Biochemist: The target is a fibronectin type III domain-containing protein from Tenacibaculum ovolyticum, possibly just one domain of it.

Target sequence: MKKIFYLFIFILSISCSNNSEELTDPKDNGGDSVIITDNSSGSTTCHKPHNLEVQNPTTNSTTCTWGDNNNSQLFNIEYGIRGFTLGNGTRVSAGSRYKEITGLNNSTEYDFYVRANCGGDLYSEWQGPHSFVTN

Starting nanobody, numbered sequentially along the chain: QVKLQESGGGLVQPGGSLRLSCASSVPISSLYPMGWYRQAPGKQRELVAGIASNGGKFYADSVKGRFTISRDDAKNTVFLQMNSLTTEDTAVYYCNADTSDEEGDVPYWGQGTQVTVSS

Predicted structure:
Amino acid sequence: MKKIFYLFIFILSISCSNNSEELTDPKDNGGDSVIITDNSSGSTTCHKPHNLEVQNPTTNSTTCTWGDNNNSQLFNIEYGIRGFTLGNGTRVSAGSRYKEITGLNNSTEYDFYVRANCGGDLYSEWQGPHSFVTN
Amino acid sequence: QVKLQESGGGLVQPGGSLRLSCASSVPISSLYPMGWYRQAPGKQRELVAGIASNGGKFYADSVKGRFTISRDDAKNTVFLQMNSLTTEDTAVYYCNADTSDEEGDVPYWGQGTQVTVSS
């Protein structure tokens, strides 16, 4: 039986202010122009995740992790063979700032992307790709 | 349907230790990754530690070296051993689990257990 219910909450926010649009510059090592306090008058802002990493790869799995500057409890992840076009990979959800991906091929390069879901169909832009290789 | 119940919180002095338990109403082999979050008053809920189905563990930088996550599949329980506690560790600690349902990986949360570090 499926149920798709989660959710929260929100908190938030009302008027608008600016900018969640971040022009991330790769040379900046993870661009942090994100705003951490978001209780003000601006429009609702949904900041994209940061510090994408993988941990504990095996021959057929890995755990993806990331940072989040929103009050989100939900994320989308899309992954695929290295170089895949976003939109054409495998999409999964996470209720945490990490997600275990299984069913991978060994000795294979992959990319993943992640975005926050800030509630009410408000999504951040995708962050990525972040590449990894299985054992 | 899945119920997670935390226990083991309480009042402890700085430098002390506590061990939290998260008991699951279903086999935890079907719940992965599992982890611990905490929320102090006025702050966002933050990841503290997690454990993947392959046994891999990850920790927030603020707790590395002091906290250890572990699991006992036969008892359907995940543990968080917390050593060298400081007042900054005061928070409600929540157990969390995910499922592998592709259409909706809906997280499950426990109700939380209070940890207070105070002299």
């Amino acid at each position: 039986m499926k149920k798709i219910f989660y959710l929260f909450i929100f908190i938030l926010s009302i008027s608008c202010s600016n900018n969640s649009e971040e022009l991330t510059d790769p040379k900046d090592n993870g661009g942090d122009s994100v705003i951490i306090t978001d209780n003000s008058s601006g429009s609702t802002t949904c900041h994209k995740p940061h510090n994408l990493e993988v941990q504990n790869p095996t021959t057929n799995s890995t755990t993806c992790t990331w940072g989040d500057n929103n009050n989100s409890q939900l994320f989308n992840i899309e992954y695929g063979i290295r170089g895949f076009t976003l939109g054409n990979g495998t999409r999964v959800s996470a209720g945490s700032r990490y997600k275990e991906i299984t069913g991978l091929n060994n000795s294979t390069e992959y990319d993943f992307y992640v975005r926050a879901n800030c509630g009410g169909d408000l999504y951040s832009e995708w962050q990525g790709p972040h590449s990894f290789v299985t054992n | 349907q899945v119920k997670l119940q935390e226990s083991g919180g309480g009042l402890v002095q700085p430098g002390g230790s506590l061990r939290l338990s998260c008991a699951s109403s279903v086999p935890i082999s079907s719940l992965y990754p599992m982890g611990w979050y905490r929320q102090a008053p006025g702050k966002q809920r933050e990841l503290v530690a997690g454990i993947a189905s392959n046994g891999g563990k990850f920790y927030a930088d603020s707790v590395k070296g002091r906290f250890t996550i572990s699991r006992d599949d036969a008892k359907n329980t995940v543990f968080l051993q917390m050593n060298s506690l400081t007042t900054e560790d005061t928070a409600v600690y929540y157990c969390n689990a995910d499922t592998s349902d592709e259409e909706g990986d809906v997280p499950y949360w426990g109700q939380g257990t209070q940890v207070t570090v105070s002299s």

Structural biologist: All the structures and outcomes here come from computational prediction, and none has been tested experimentally.

Biochemist: The first variant changes the nanobody with K57D in CDR2 and D101W in CDR3. What do the old residues touch?

Structural biologist: The starting design has no reliable placement on the target, so I cannot assign contacts. The pair is disfavored by the calculation, and the placement stays uncertain. The starting design remains our template, meaning the best so far.

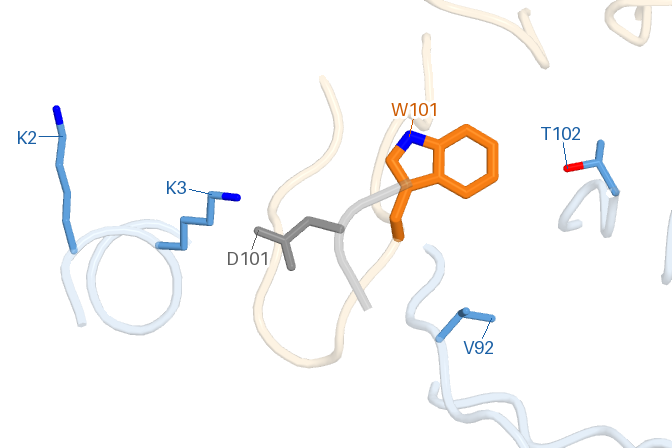
D101W near target K2, K3, V92 and T102, with the old side chain gray, the new one orange and target residues blue. Only one of the repeated predictions is pictured each time, with dashes for its possible hydrogen bonds; some don't hold up in repeat predictions, and the text doesn't count them.

Biochemist: What about N96R, in CDR3?

Structural biologist: The binder's N96 has no assignable partner either. With arginine, the nanobody is expected to be a weaker binder. It still finds no definite site, so contacts cannot explain why.

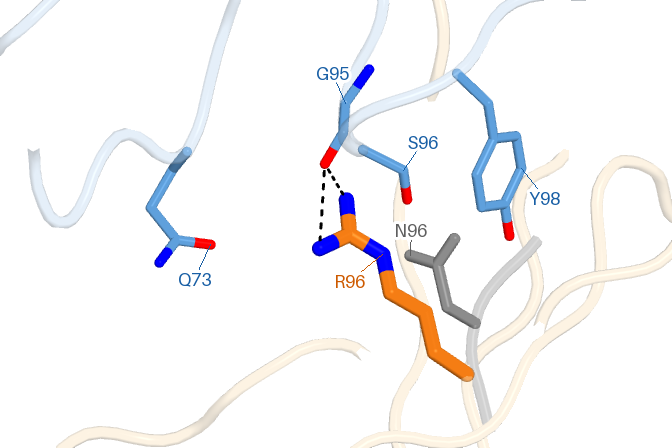
N96R with target Q73, G95, S96 and Y98.

Biochemist: Suppose we combine Y32V in CDR1, G56D in CDR2, and N96A and E103F in CDR3.

Structural biologist: Their original contacts are likewise unknown. The calculation disfavors the set. The docking remains unresolved, and no single replacement can be blamed.

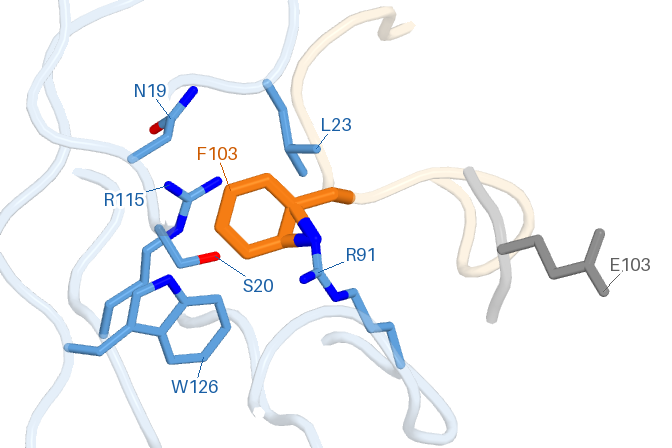
E103F, with the old binder laid onto the new pose, near target N19, S20, L23, R91, R115 and W126.

Biochemist: And S53N, exchanging one small polar residue for another in CDR2?

Structural biologist: I cannot say what the serine touches. We expect a weaker binder, again without a trustworthy structure to interpret.

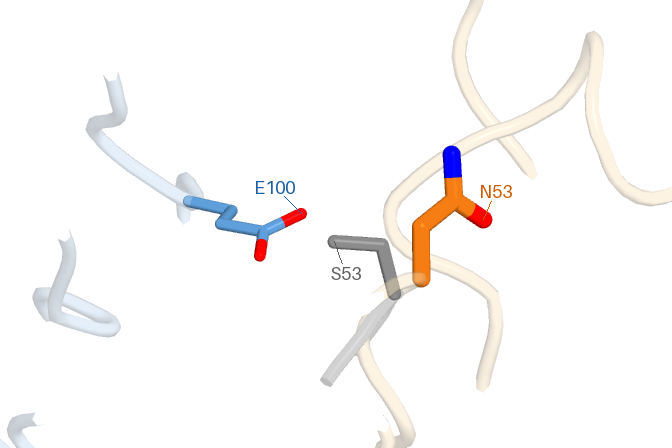
S53N beside target E100.

Biochemist: P33G removes a rigid ring from CDR1. How does it fare?

Structural biologist: That proline has no established contact, and replacing it is disfavored by the calculation. Glycine allows more backbone freedom, but here no convincing complex emerges.

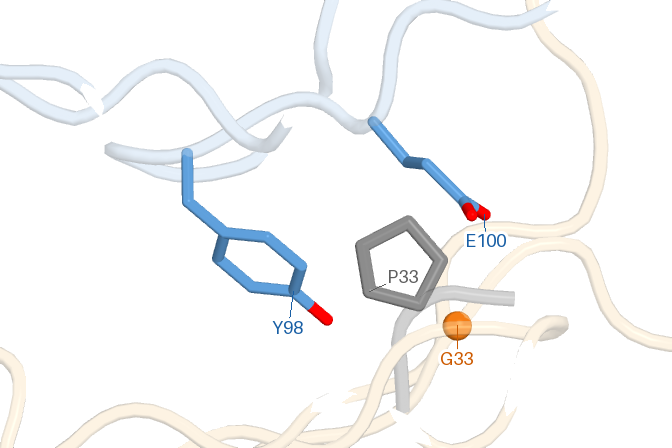
P33G with target Y98 and E100.

Biochemist: Now P33G comes with A52P and N54S in CDR2, and P107G in CDR3.

Structural biologist: None of the four old residues has a known partner. This combination is strongly favored by the calculation and becomes the template. The nanobody now settles on a definite site. Its P52 rests against target Y98 and E100, S54 hydrogen-bonds to target E100, and G33 grazes target Y98. The backbone of binder G107 hydrogen-bonds to that of target Q73.

Proline cannot donate a backbone hydrogen bond and restricts loop shape, so removing it at 107 may help. But the credit belongs to the group, especially as P33G alone is disfavored.

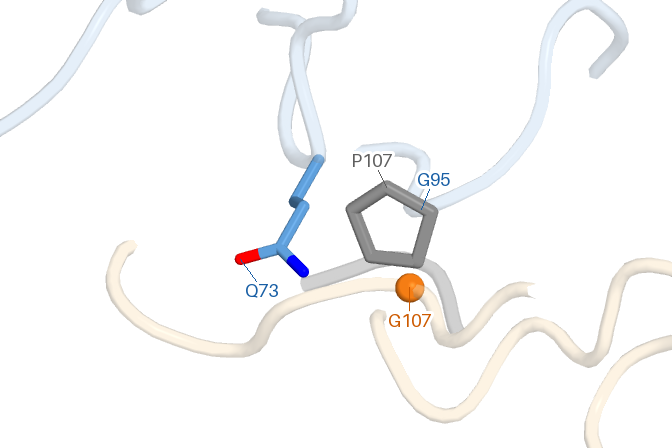
P107G, with the old binder laid onto the new pose, beside target Q73 and G95.

Biochemist: On that template, what happens with Y32F, F58H, D101W and E103Y?

Structural biologist: Binder Y32 has no steady partner, while F58, in CDR2, lies against target Q55, T63, T65 and Y98. Binder D101 forms a salt bridge with target K99, and E103 has a backbone hydrogen bond with target S93. The variant is expected to be a much weaker binder, and its placement becomes unreliable. Losing the phenyl ring or the charge pair could matter, but I cannot separate them.

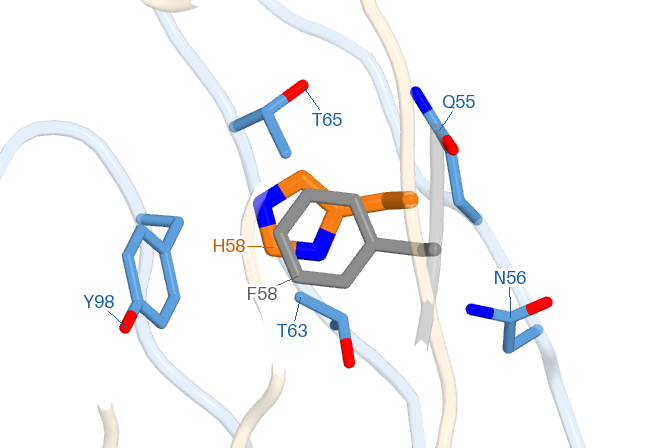
F58H among target Q55, N56, T63, T65 and Y98.

Biochemist: Take F58Q together with G107P.

Structural biologist: Binder F58 covers that same patch of target strands, and G107 has the backbone link to target Q73. The calculation strongly disfavors the pair, and the defined binding mode disappears. Both replacements alter contact points, so either could be responsible.

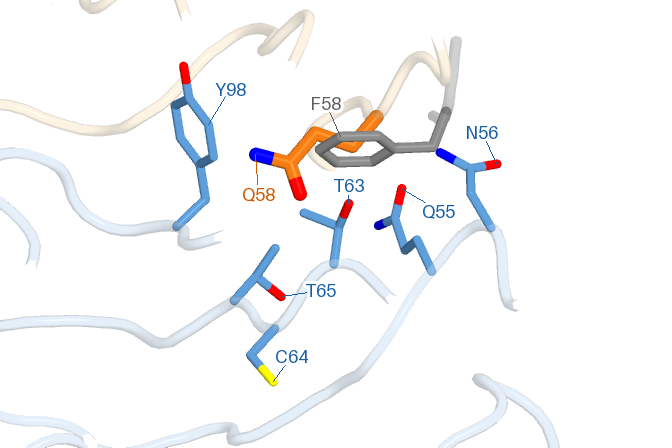
F58Q with target Q55, N56, T63, C64, T65 and Y98.

Biochemist: And F58Q by itself?

Structural biologist: Now only the ring against target Q55, T63, T65 and Y98 changes. A far weaker binder is expected, with no dependable docking, so this replacement suffices to do the damage. A flexible, polar glutamine probably cannot substitute for a flat, nonpolar face lying over the threonines and tyrosine.

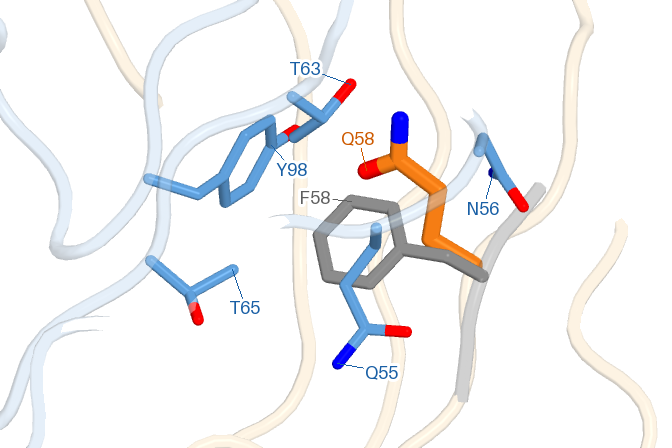
F58Q, with the variant laid onto the earlier design's pose, near target Q55, N56, T63, T65 and Y98.

Biochemist: What does G107K do alone?

Structural biologist: The binder's glycine meets target Q73 backbone to backbone. Lysine is heavily disfavored by the calculation, and the complex is no longer well defined. Such a close approach may leave little room for a side chain, or require a backbone shape that suits glycine.

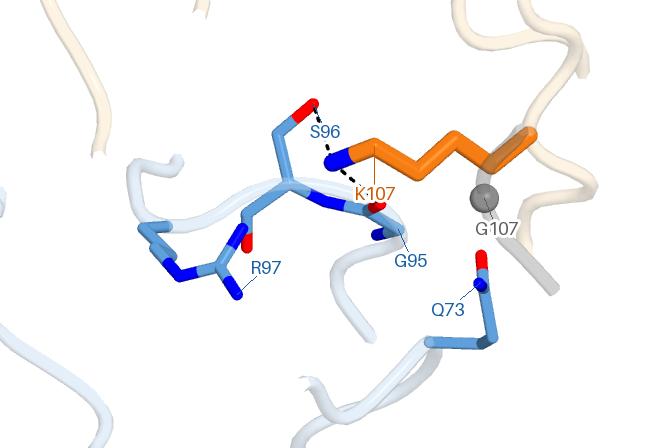
G107K with target Q73, G95, S96 and R97.

Biochemist: D105F puts an aromatic ring into CDR3. What does the aspartate touch?

Structural biologist: It only brushes target L74. The variant is expected to be a weaker binder. The new ring does sit against target S93 and A94, but binder D98 loses its contact with target A94, and binder V106 loses target Q73. The bulk seems to gain local contact at its neighbors' expense.

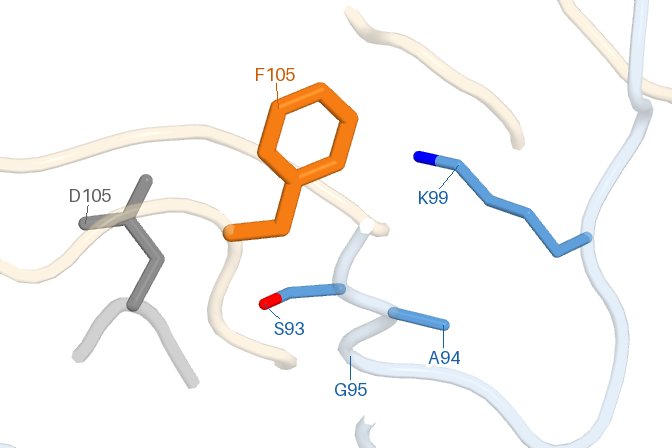
D105F with target S93, A94, G95 and K99.

Biochemist: F58Y adds just a hydroxyl. What follows?

Structural biologist: The template's phenylalanine spans target Q55, T63, T65 and Y98. The calculation disfavors tyrosine, though a defined complex survives. The nanobody shifts, its Y58 only skims target Q55, and its V106 leaves target Q73. I infer that the patch suits a plain phenyl ring, with little accommodation for a polar tip.

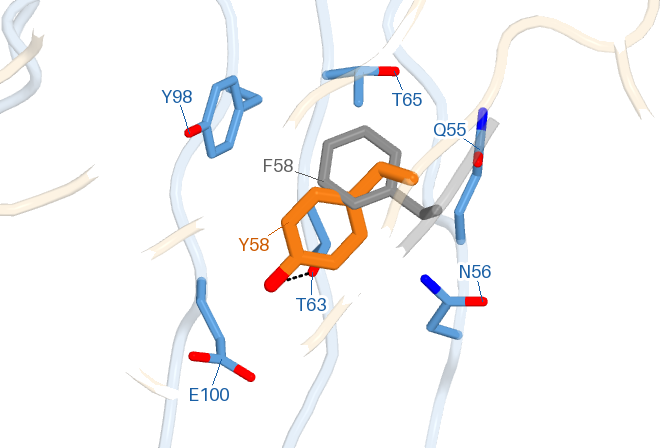
F58Y with target Q55, N56, T63, T65, Y98 and E100.

Biochemist: Consider G33P, F58H, N96H and G104S together.

Structural biologist: Binder G33 lightly touches target Y98, F58 occupies its usual patch, and G104 has no consistent partner. Binder N96 hydrogen-bonds to the backbone of target G95 and lies against target S96. We expect a much weaker binder, and its position is uncertain. That fits the sensitivity at 58, although the other replacements may contribute.

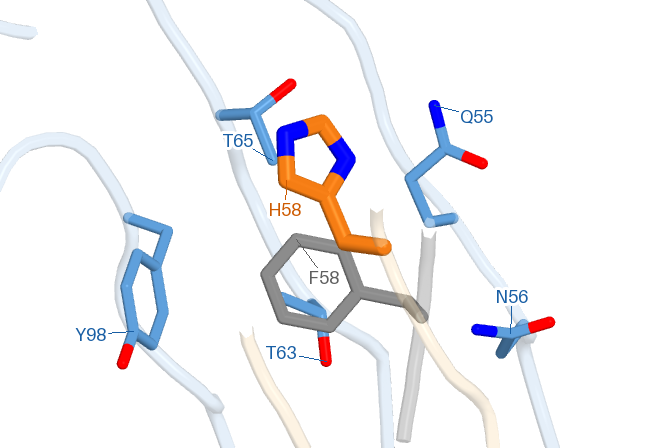
F58H beside target Q55, N56, T63, T65 and Y98.

Biochemist: How about G56S, in CDR2?

Structural biologist: The glycine makes only glancing contact with the target's N56, a loop residue. Serine is favored by the calculation, and this variant becomes the template. It hydrogen-bonds to that asparagine through both backbone and side chain. A small hydroxyl group plausibly suits the polar amide without crowding it.

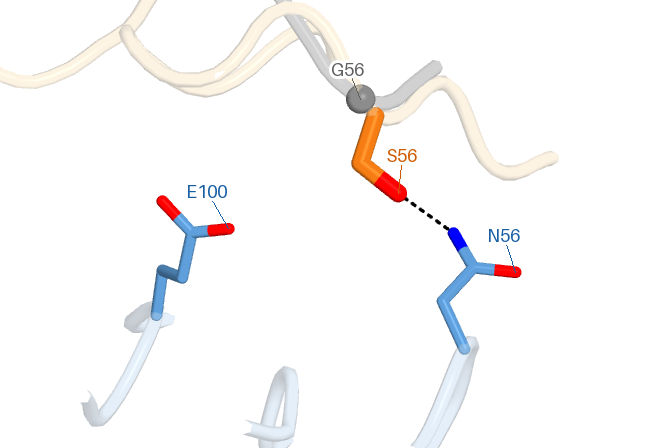
G56S with target N56 and E100.

Biochemist: Next come K57H, F58R, N96V and G107D.

Structural biologist: Binder K57 has a backbone hydrogen bond with target N56, and F58 still covers the strands. Binder N96 engages target G95 and S96, while G107 now just grazes target Q73 and G95. This set is strongly disfavored by the calculation, leaving no credible placement. Charges arrive at 58 and 107, both already sensitive to single replacements, but I cannot divide the blame.

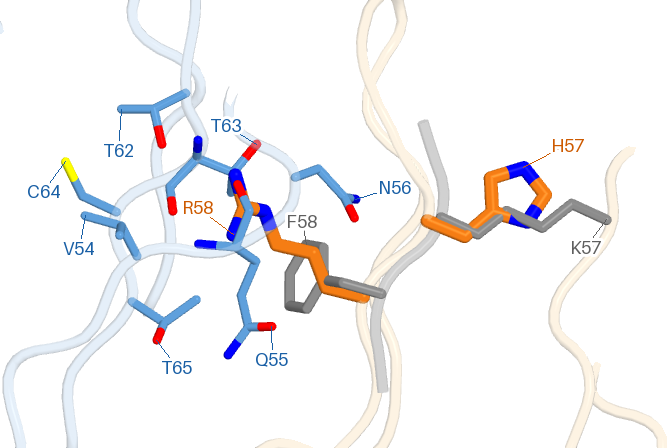
F58R and K57H, with the variant laid onto the earlier design's pose, near target Q55, N56, T63 and T65.

Biochemist: What if K57T is the only replacement?

Structural biologist: The lysine's contact is that backbone bond with target N56. Threonine is expected to give a stronger binder, so we carry it forward. The bond persists, and binder I51 gains a backbone hydrogen bond with target Y98. Threonine favors extended backbones and might steady this stretch of CDR2, but its own contacts do not explain the gain.

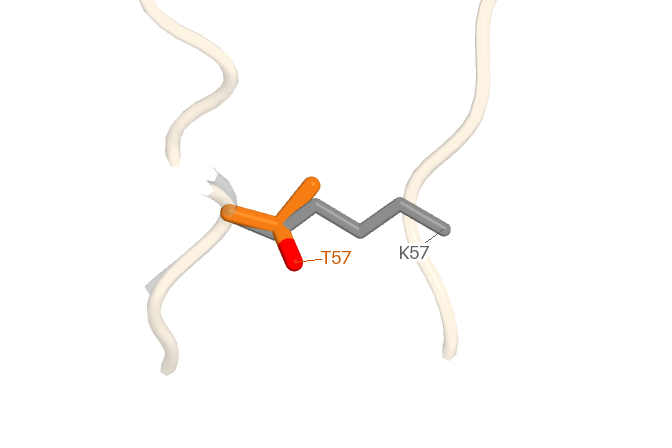
K57T, with no target residue close enough to be drawn.

Biochemist: And Y32E in CDR1 with T99Y in CDR3?

Structural biologist: Binder Y32 makes marginal contact with target K99, and binder T99 has no steady partner. The calculation favors the pair, making this the template. The new E32 forms a salt bridge with target K99, while the new Y99 just reaches target K2.

The nanobody also shifts. Its N96 gains a hydrogen bond to target S96, and its D105 hydrogen-bonds to and nestles against target S93. Three contacts go: binder L47 with target Y98, binder P52 with target E100, and binder S100 with target A94. Charge pairing is an attractive explanation, but neither replacement is seen alone.

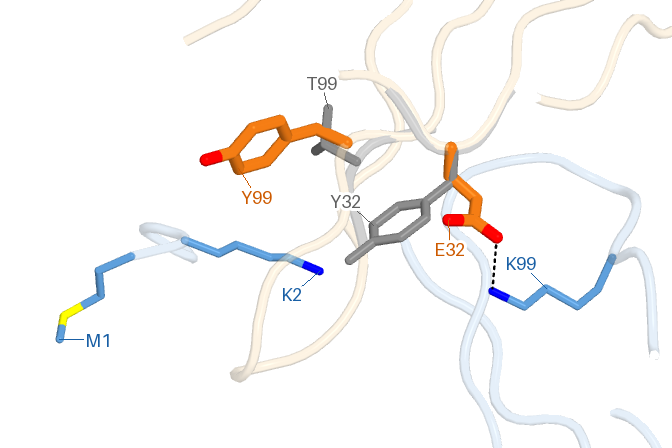
Y32E and T99Y, with the old binder laid onto the new pose, near target M1, K2 and K99.

Biochemist: What about P52K, in CDR2?

Structural biologist: The proline ring leans on target Y98. With lysine we expect a far weaker binder, and the docking becomes unreliable. Target E100 might seem a partner for the charge, but proline's compact shape or its restraint on the loop probably matters more.

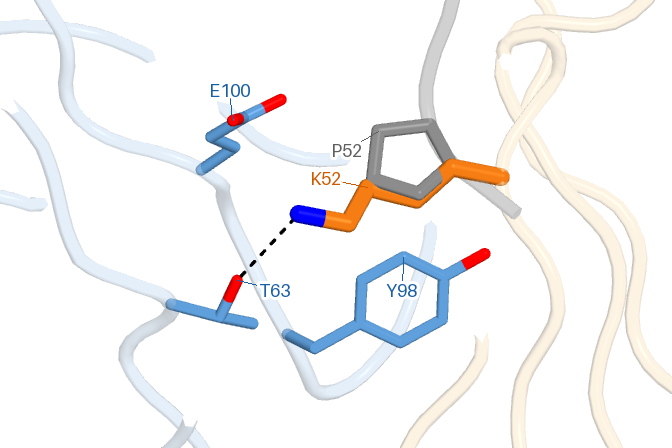
P52K with target T63, Y98 and E100.

Biochemist: Which design is best overall?

Structural biologist: The template carrying Y32E, P33G, A52P, N54S, G56S, K57T, T99Y and P107G. It is expected to be a much stronger binder than the starting design, and its interface is predicted with confidence.

Final nanobody: QVKLQESGGGLVQPGGSLRLSCASSVPISSLEGMGWYRQAPGKQRELVAGIPSSGSTFYADSVKGRFTISRDDAKNTVFLQMNSLTTEDTAVYYCNADYSDEEGDVGYWGQGTQVTVSS

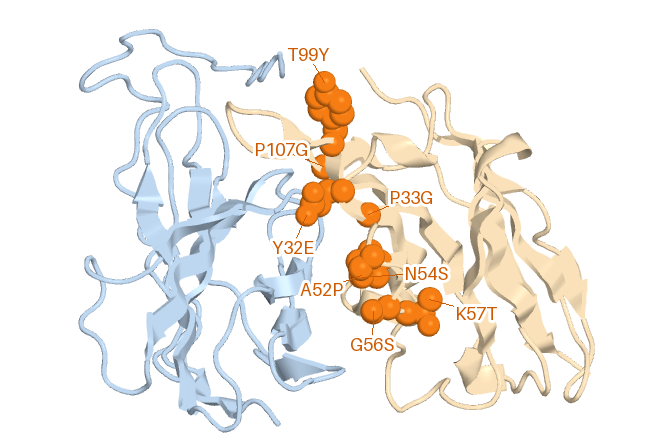
The whole final complex, with the target pale blue, the binder pale orange and side chains that differ from the start as orange spheres.

Biochemist: So what does this target want from a binder?

Structural biologist: The predictions favor nonpolar rings against its strands: binder F58 over target Q55, T63, T65 and Y98, and binder P52 against target Y98. Backbone hydrogen bonds surround them, from binder M34 and I51 to target Y98, and from binder T57 to target N56. Small polar residues suit 54, 56 and 57, with S54 bonding to target E100, although the S56 bonds do not appear in the final interface.

Along the target's loops, the favored design keeps glycine at 107 against target Q73, and short polar or acidic side chains at 96, 98 and 105 along target S93 to S96. Binder E32 and D105 both pair with target K99. The framework contributes too: its Y37 and R45 meet target R97, despite the like charges of the arginines, while Q44 and L47 touch target N69 and T65, respectively.

The predictions argue against polar substitutes for F58, even tyrosine, against lysine at 52 or 107, and against a bulky ring at 105, where added contact comes with losses nearby.